An arginine on a helix of the target, a stress-response A/B barrel domain-containing protein from Chara braunii, lay among aromatic, polar and acidic side chains of the starting nanobody. Structures and outcomes here were all computed, and no experiment backs them.

Target sequence: MLRHVALLEMKDGTPDSAVAGILTELESLKRTLPAEVKLVNYTFGQDAGLVPSGNAHVAVVADFEDEDGYRAYQSNAEHQAIIKNFIIPHLRKLTTSQFIIKA

Starting nanobody, numbered sequentially and not by an antibody scheme: EVQLVESGGGLVQAGGSLRLSCAASGFTVSDYGSYWYRQAPGKEREWVAAIKLTGSLKYADSVKGRFTISRDNSKNTVYLQMNSLKPEDTAVYYCNVFSVGLGGREDDYWGQGTQVTVSS

This is the structural model for those sequences.
């Protein structure tokens, strides 16, 4: 099983409504992704505020059956539209990692 | 205070059509992503159609070309036009809306469902 992690740091002055829009669109994506993405788990949220500073503002964790599922996710047009229209305009830094986990 | 009420279900012959309505009260439906789901006996609930927050329309492969989701903002109502109905479309159909508001509050509202039965 392949786990993808994305951490989004938003630009200073990003309104709360922009973060809410990202989360709304990620839920919409979770509900409508086609079977070829082979999605096993899809979890995301805004930072819980448990530390004073230094955390990313939004975290996304996506699990796929295999690398083909991950590639289908990366090329998915709805996913790309969310990145372009909701994320990039407010994004300061994106950090990602993909690693193999035992299923 | 917040309510979604589905209507328009019933018994129909294969090849027939139905239009489902989902009337919203207590909130403005266009502020939300709108969804239709269905659940057949002994099956898990499955997504059917969506109007995304952007206004974009999306359909499950099993209904694409036969079903149309729409919204009338003046009536605060979401519709599902179902054409060329098949026995496998028999299910309880649920209306759902979802949005994340300020402060991260999730609004996830569901109707009680309406039965659609397609006879062969």
């Amino acid at each position: 099983m392949l786990r993808h992690v994305a951490l989004l740091e938003m630009k200073d002055g990003t309104p709360d409504s922009a973060v809410a829009g990202i989360l709304t669109e990620l839920e919409s994506l979770k509900r409508t992704l086609p079977a070829e993405v082979k999605l096993v788990n899809y979890t995301f949220g805004q930072d819980a505020g448990l530390v004073p500073s230094g955390n990313a503002h939004v975290a996304v964790v996506a699990d796929f059956e295999d690398e083909d599922g991950y590639r289908a996710y990366q090329s998915n047009a709805e996913h790309q539209a969310i990145i372009k229209n909701f994320i990039i305009p407010h994004l300061r830094k994106l950090t990602t990692s993909q690693f193999i986990i035992k299923a | 205070e917040v309510q979604l009420v589905e209507s328009g279900g019933g018994l129909v012959q294969a090849g027939g059509s139905l239009r489902l309505s989902c009337a919203a009260s207590g909130f403005t439906v266009s502020d939300y992503g709108s969804y239709w789901y269905r659940q057949a006996p002994g099956k898990e609930r499955e997504w059917v159609a969506a109007i995304k927050l952007t206004g974009s329309l999306k359909y499950a492969d099993s209904v694409k070309g036969r079903f149309t989701i729409s919204r009338d903002n003046s009536k605060n109502t979401v519709y599902l036009q179902m054409n060329s109905l098949k026995p496998e479309d028999t299910a309880v159909y649920y209306c759902n809306v979802f949005s994340v508001g300020l402060g991260g509050r999730e609004d996830d509202y569901w109707g009680q469902g309406t039965q659609v039965t397609v006879s062969s």

That arginine, Arg31, belonged to a helical face that also held Ala20, Thr24, Glu25, Ser28 and Thr32, with Glu78 and Phe86 nearby. All edits were to the nanobody. Each variant was built on and compared with the reference, the best design up to that point.

Lys52Glu changed a CDR2 lysine that hydrogen-bonded to the target's Ser28 and Thr32 and formed a salt bridge with Glu78. The modelled interaction got much weaker, with no reliable pose. Reversing the charge probably turned attraction to Glu78 into repulsion.

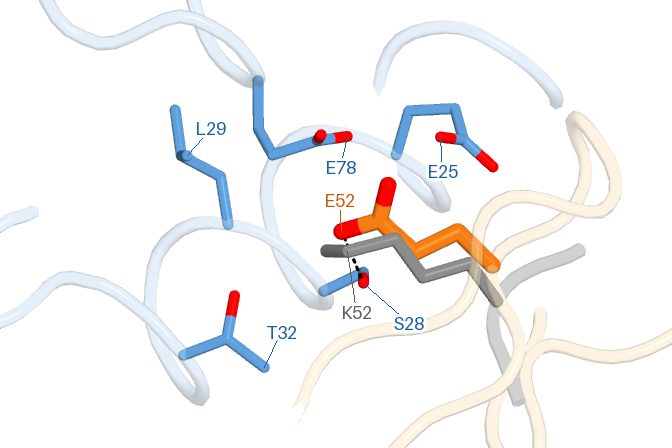
Lys52Glu beside target Glu25, Ser28, Thr32 and Glu78, with the old side chain gray, the new one orange and target residues blue. Each close-up shows one of several predicted models, with close polar atoms joined by dashes; the text goes by what most predictions agree on, which may be fewer bonds.

Tyr35Gly/Leu53Gly/Gly103Pro touched every loop. In CDR1, Tyr35 hydrogen-bonded to the target's Ser28 and lay against Arg31; Leu53 in CDR2 rested on Thr24, and Gly103 in CDR3 grazed Gln46. The set was predicted to be very harmful and could not be placed with confidence. The glycines removed packing surface and proline restricts the backbone, so any of the three could have contributed.

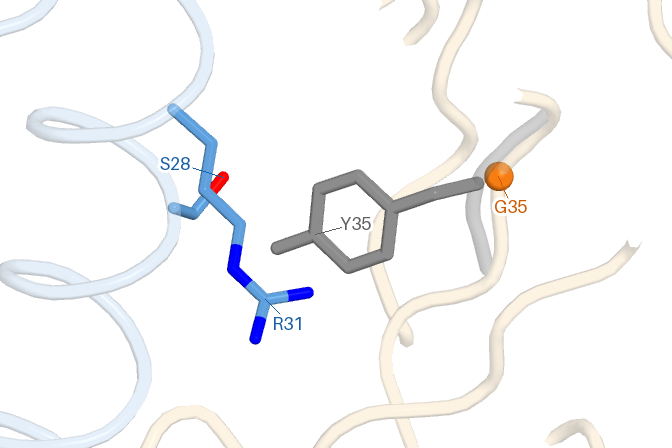
Tyr35Gly, overlaid on the reference pose, with target Ser28 and Arg31.

In Lys58Tyr/Leu102Thr/Asp108Trp, the old residues met the target at Glu78 (Lys58), Asp16 and Ser17 (Leu102), and Arg31 (Asp108, by a salt bridge). Affinity was expected to fall sharply, and the pose became uncertain. Removing two charges that faced opposite ones may have mattered, as may the smaller side chain at 102.

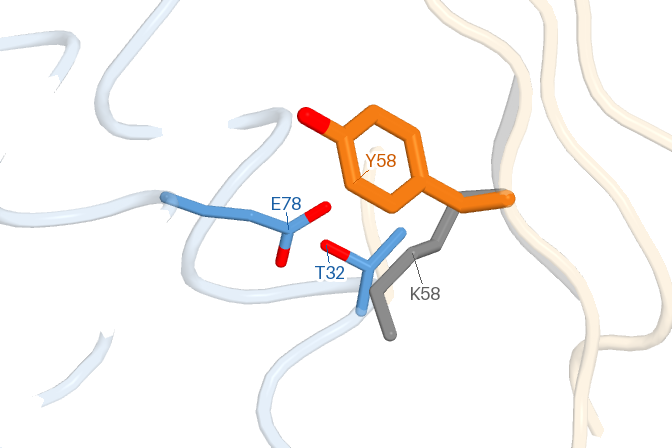
Lys58Tyr, overlaid on the reference pose, with target Thr32 and Glu78.

Tyr35Arg/Leu53Ile/Ser99Thr replaced the tyrosine on the target's Ser28 and Arg31, the leucine on Thr24 and a CDR3 serine that brushed Thr24. The modelled interaction weakened greatly, leaving no dependable complex. An arginine facing Arg31 could have been repelled, though the two milder edits were not cleared.

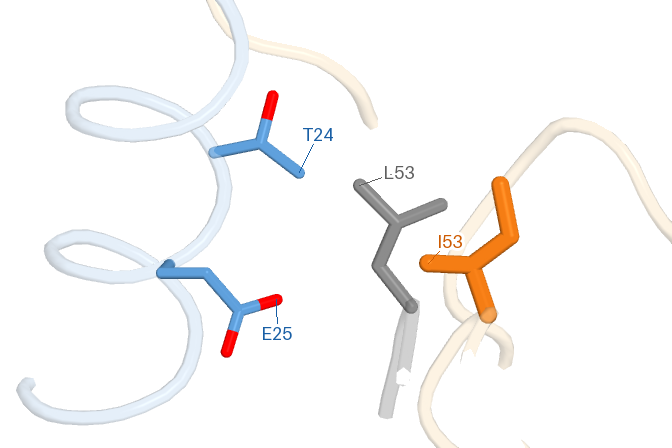
Leu53Ile, overlaid on the reference pose, with target Thr24 and Glu25.

Tyr35Trp/Lys52His/Ser99Lys altered both hydrogen-bond partners of the target's Ser28, along with the serine near Thr24. It was predicted to do severe harm, and no convincing pose emerged. Tryptophan lacks tyrosine's hydroxyl, while histidine is shorter than lysine and mostly uncharged, so the polar contacts with Ser28 and Glu78 may have suffered together.

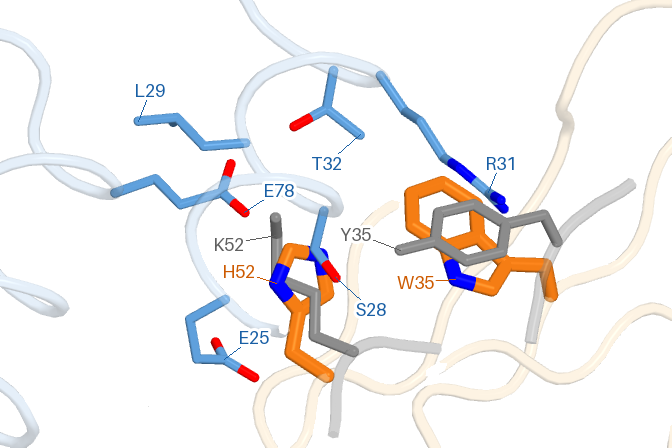
Lys52His and Tyr35Trp with target Glu25, Ser28, Arg31, Thr32 and Glu78.

Leu53 and Ser99 bordered the target's Thr24, and Thr54 leaned on Phe86, when Leu53Tyr/Thr54Asp/Ser99Asp was tried. The variant was expected to reduce affinity greatly and had no trustworthy placement. It added bulk and two acids near a helix already carrying Glu25 and Glu27, which suggested crowding, repulsion or both.

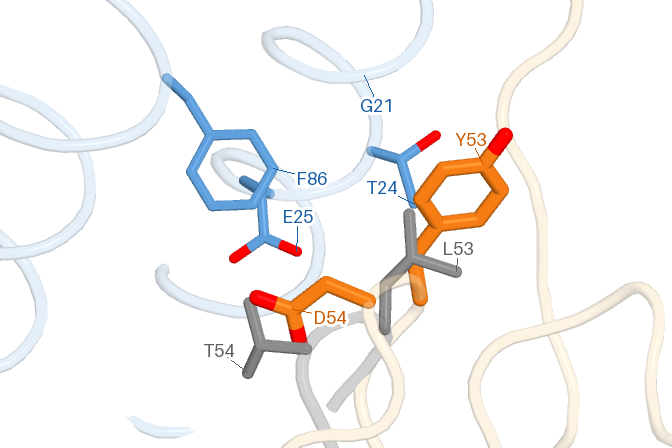
Leu53Tyr and Thr54Asp with target Gly21, Thr24, Glu25 and Phe86.

Lys58Arg/Asn96Gly/Asp108Arg exchanged the lysine on the target's Glu78 and two CDR3 partners of Arg31, the hydrogen-bonding Asn96 and the salt-bridging Asp108. The modelled interaction became far weaker and its geometry unreliable. A plausible cause was that Arg31 lost both partners and gained a positive neighbor.

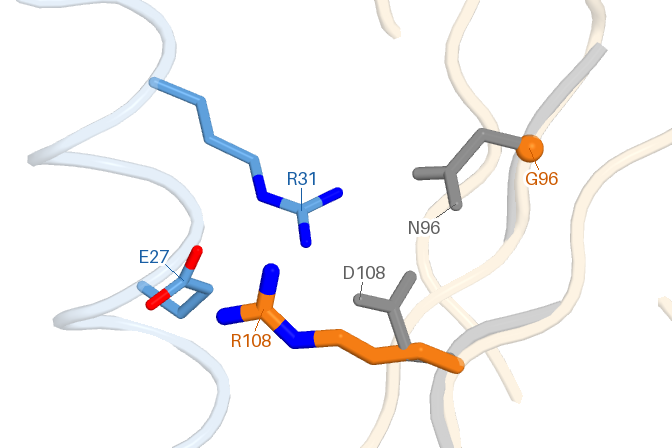
Asp108Arg and Asn96Gly, overlaid on the reference pose, with target Glu27 and Arg31.

Leu53Ala/Thr54Ile/Lys58Arg stayed within CDR2, at residues touching the target's Thr24, Phe86 and Glu78, respectively. The prediction was strongly unfavorable, with no settled pose. Arginine preserved the charge at 58, so lost packing at 53 or added bulk at 54 seemed likelier causes.

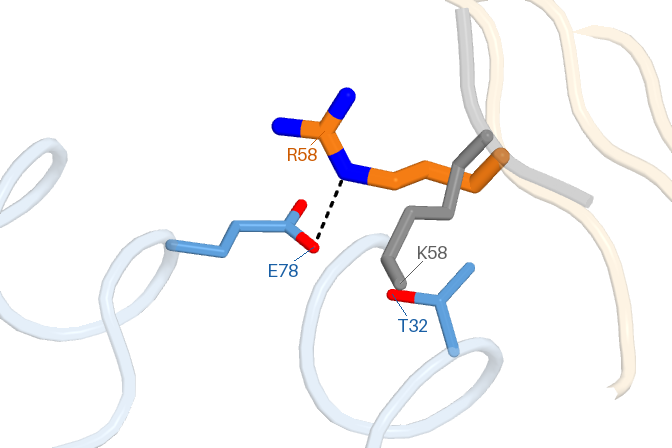
Lys58Arg with target Thr32 and Glu78.

Phe98Trp/Gly101Pro involved a CDR3 ring lying across the target's Thr24, Glu27 and Arg31, and a glycine just reaching Ala20. A large drop in affinity was expected, and the nanobody could not be confidently positioned. The larger ring may not have fitted, or proline may have distorted the loop.

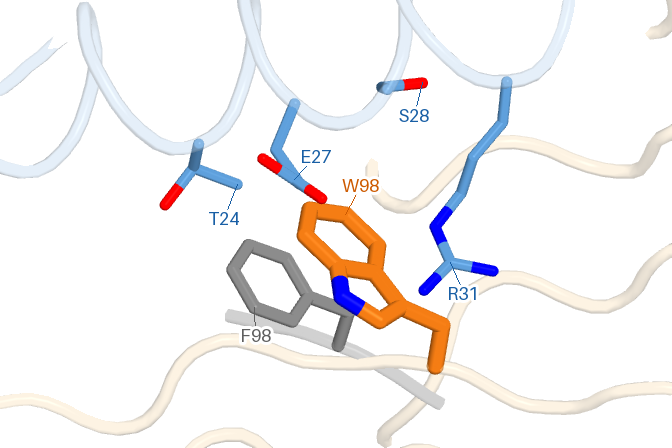
Phe98Trp with target Thr24, Glu27, Ser28 and Arg31.

With Thr54Trp/Ser99Gln/Asp108Tyr, larger side chains took over the contact with the target's Phe86, the light touch on Thr24 and the salt bridge to Arg31. This was predicted to be highly harmful and gave no credible pose. Tryptophan may have crowded the space beside Phe86, but its effect could not be separated from the others.

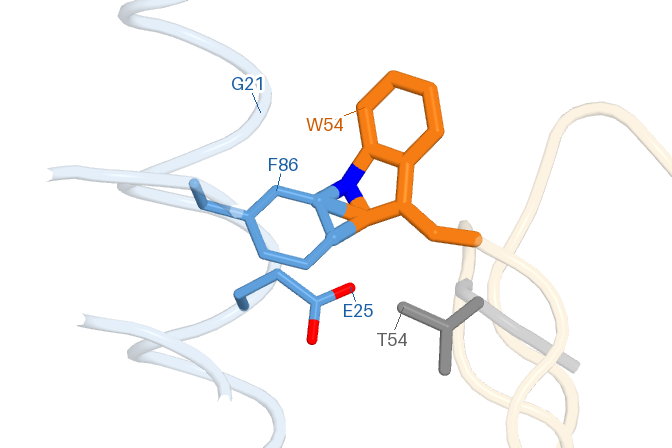
Thr54Trp with target Gly21, Glu25 and Phe86.

Thr54Ser removed one methyl group from the residue against the target's Phe86. The modelled interaction got stronger, and this variant became the reference. Ser54 kept the Phe86 contact and added a backbone hydrogen bond with Glu25. The smaller side chain probably let CDR2 settle closer to the helix, consistent with the poor showing of variants carrying Asp, Ile or Trp here.

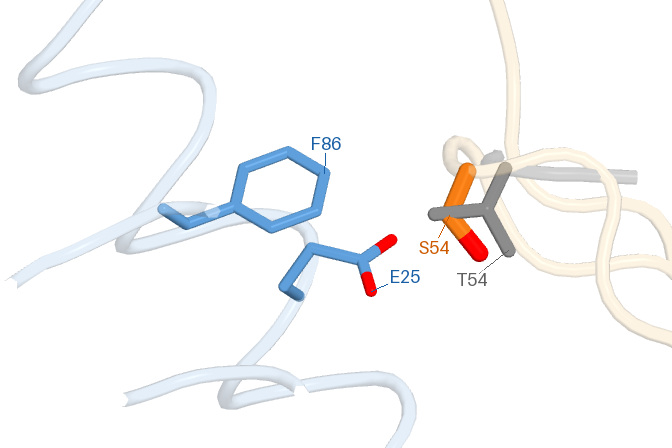
Thr54Ser with target Glu25 and Phe86.

Leu53Phe changed a leucine that now packed against the target's Thr24 and Glu25 and had a backbone hydrogen bond with Glu25. This single edit was expected to reduce affinity steeply, and confidence in the pose was lost. The rigid ring probably did not fit where leucine had.

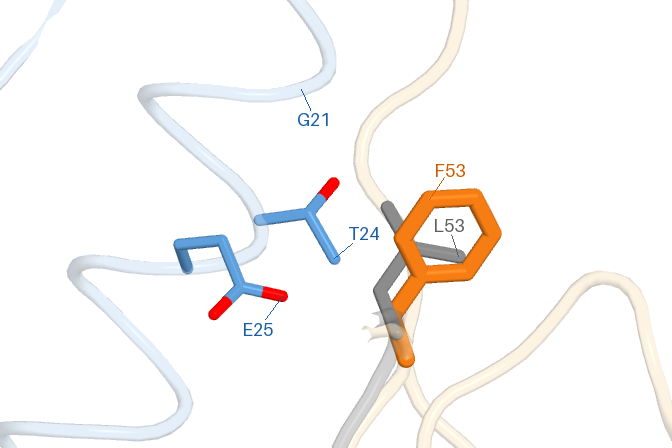
Leu53Phe with target Gly21, Thr24 and Glu25.

Leu53Phe/Leu102Phe paired that edit with one at the CDR3 leucine on the target's Asp16 and Ser17. Again the modelled interaction was much weaker, without a reliable pose. Leu53Phe had done as much alone, so little could be learned about position 102.

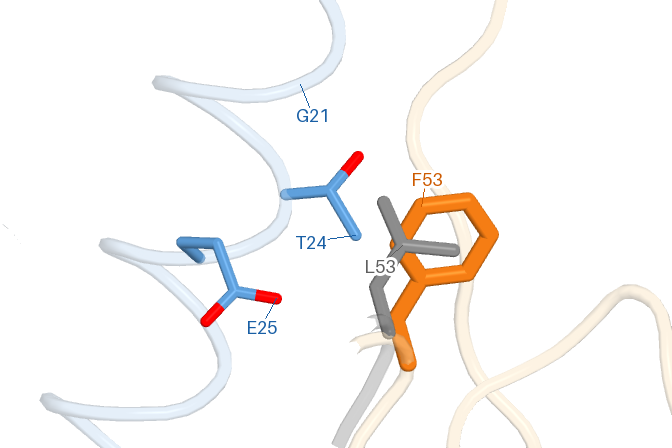
Leu53Phe in the double variant, with target Gly21, Thr24 and Glu25.

Leu53Thr/Lys58Gly/Ser99Asp replaced the leucine on the target's Thr24 and Glu25, the lysine then touching Thr32 and Glu78, and the serine at the edge of Thr24. Heavy harm was predicted, and the placement was doubtful. Lost CDR2 packing and a more negative charge near an acidic surface were both possible reasons.

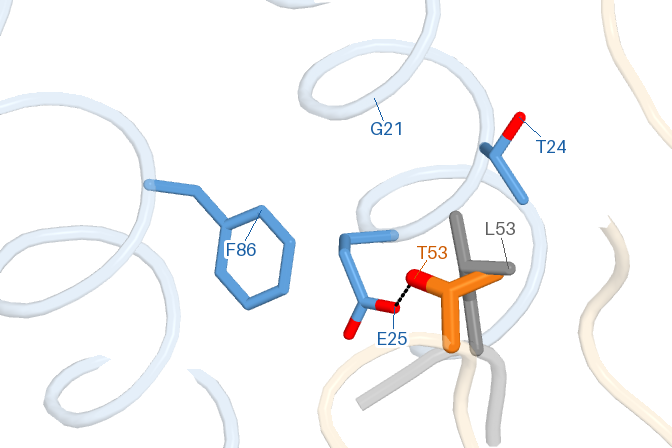
Leu53Thr with target Gly21, Thr24, Glu25 and Phe86.

Phe98Tyr/Val100Ser edited the ring over the target's Thr24, Glu27 and Arg31, and a valine that touched Ala20 and Leu23 and had a backbone hydrogen bond with Thr24. The pair was expected to enhance affinity and was carried forward. Tyr98 kept the same neighbors, and Ser100 gave up only Ala20. Further along the loop, Gly103 gained a backbone hydrogen bond with the target's Gln46, while Leu102 left Ser17. A small shift of CDR3 may have been responsible, though neither edit was tested alone.

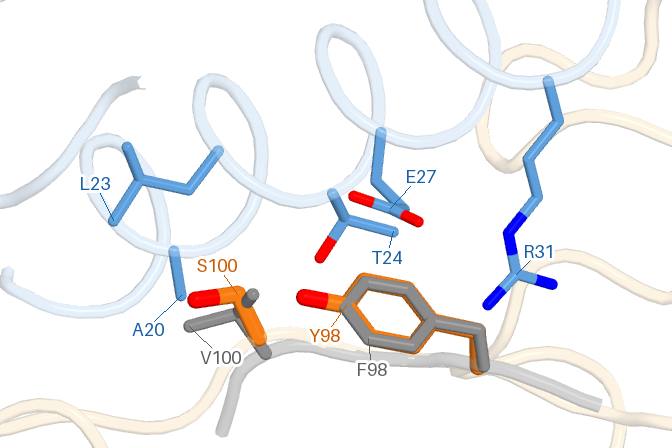
Phe98Tyr and Val100Ser with target Ala20, Leu23, Thr24, Glu27 and Arg31.

Gly33Ser/Lys58Arg/Tyr98Phe changed a CDR1 glycine that skimmed the target's Thr24, the lysine by now salt-bridged to Glu78, and the ring just introduced at 98. It was predicted to be helpful and became the reference. Ser33 lightly touched Thr24 and Ser28, Arg58 kept the salt bridge and also reached Thr32, and Phe98 packed as tyrosine had. These small differences did not clearly explain the gain. They did suggest that the hydroxyl at 98 was dispensable, and that Lys58Arg had not been the main problem in earlier variants.

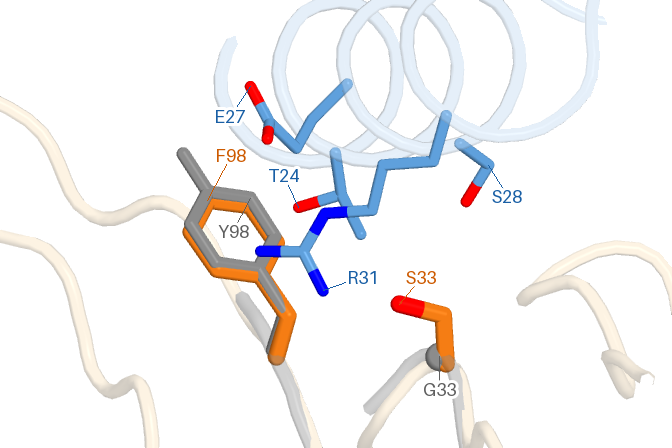
Tyr98Phe and Gly33Ser with target Thr24, Glu27, Ser28 and Arg31.

Asn96Tyr replaced the small amide that hydrogen-bonded to the target's Arg31. The modelled interaction weakened drastically, and no pose could be trusted. Tyrosine was probably too long to reproduce that bond and may have crowded the arginine.

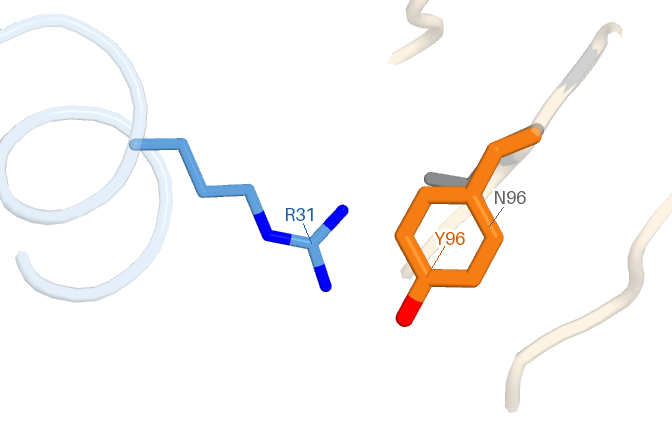
Asn96Tyr, overlaid on the reference pose, with target Arg31.

Ser99Leu/Gly101Arg/Asp108Asn altered two residues in faint contact with the target's Thr24 and Leu23, respectively, and the aspartate paired with Arg31. Affinity was expected to rise, and all three edits were kept. Leu99 packed against Thr24, Arg101 found no lasting partner, and Asn108 only grazed Arg31. The added packing may have outweighed the lost salt bridge, though no edit was isolated. That bridge was evidently not essential, so earlier losses involving position 108 may have reflected bulk, positive charge or the accompanying edits.

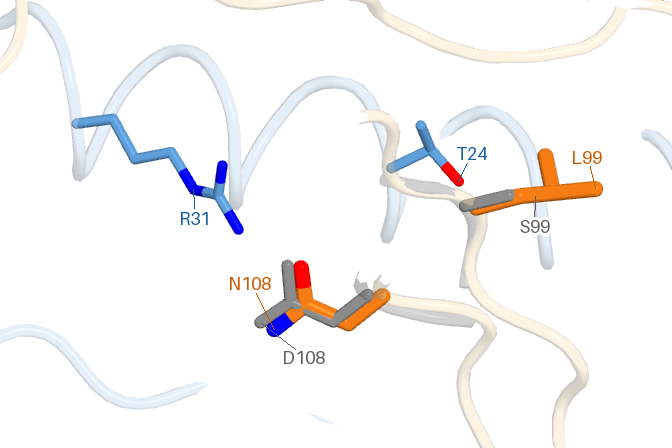
Asp108Asn and Ser99Leu with target Thr24 and Arg31.

Tyr35Thr shortened the residue that hydrogen-bonded to the target's Ser28 and lay against both Ser28 and Arg31. The edit was predicted to be very harmful, leaving the pose unresolved. Threonine has a hydroxyl too, but probably could neither reach Ser28 nor replace the ring's packing.

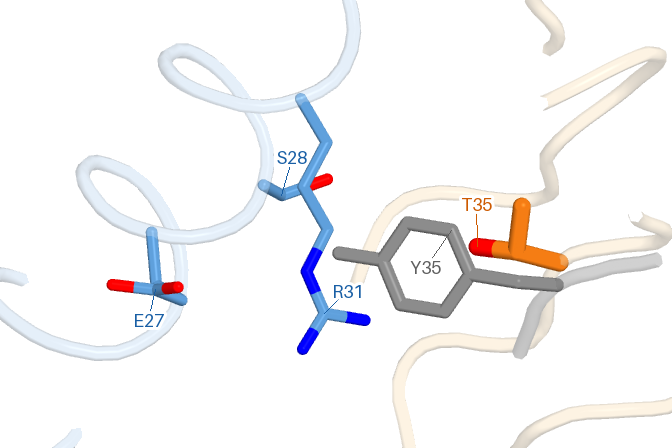
Tyr35Thr with target Glu27, Ser28 and Arg31.

The best design overall carried Gly33Ser/Thr54Ser/Lys58Arg/Ser99Leu/Val100Ser/Gly101Arg/Asp108Asn. Its modelled interaction was far stronger than that of the starting nanobody, and its interface was predicted with confidence.

Best design: EVQLVESGGGLVQAGGSLRLSCAASGFTVSDYSSYWYRQAPGKEREWVAAIKLSGSLRYADSVKGRFTISRDNSKNTVYLQMNSLKPEDTAVYYCNVFLSRLGGREDNYWGQGTQVTVSS

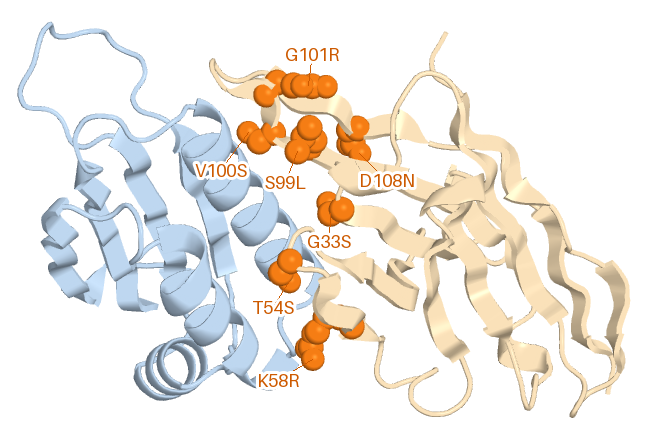
The whole final complex, with the target pale blue, the nanobody pale orange and side chains that differ from the start as orange spheres.

For this target, the predictions favored surrounding Arg31 with aromatic rings and neutral hydrogen-bond partners. In the best design, the nanobody's Tyr35 and Phe98 packed against it, while Asn96 and framework Tyr37 hydrogen-bonded to it. Tyr35 also bonded to the target's Ser28, and framework Trp47 covered Thr32. The target's acidic Glu25 and Glu78 suited long, positive side chains, with Lys52 bridging to both and Arg58 to Glu78.

Along the helix, the predictions favored leucines at nanobody positions 53 and 99 against the target's Thr24, and small serines at 54 and 100, where backbone hydrogen bonds formed with Glu25 and Thr24. At the tip of CDR3, Leu102 lay on the target's Asp16, Val19, Ala20 and Gln46, and Gly103 bonded to Gln46.

The clearest things to avoid, each predicted to be very harmful alone, were an acid at nanobody position 52, an aromatic ring at 53 or 96, and a short side chain in place of Tyr35. Proline in CDR3, tryptophan at 98 and larger residues at 54 or 108 also looked unfavorable, but were seen only alongside other edits.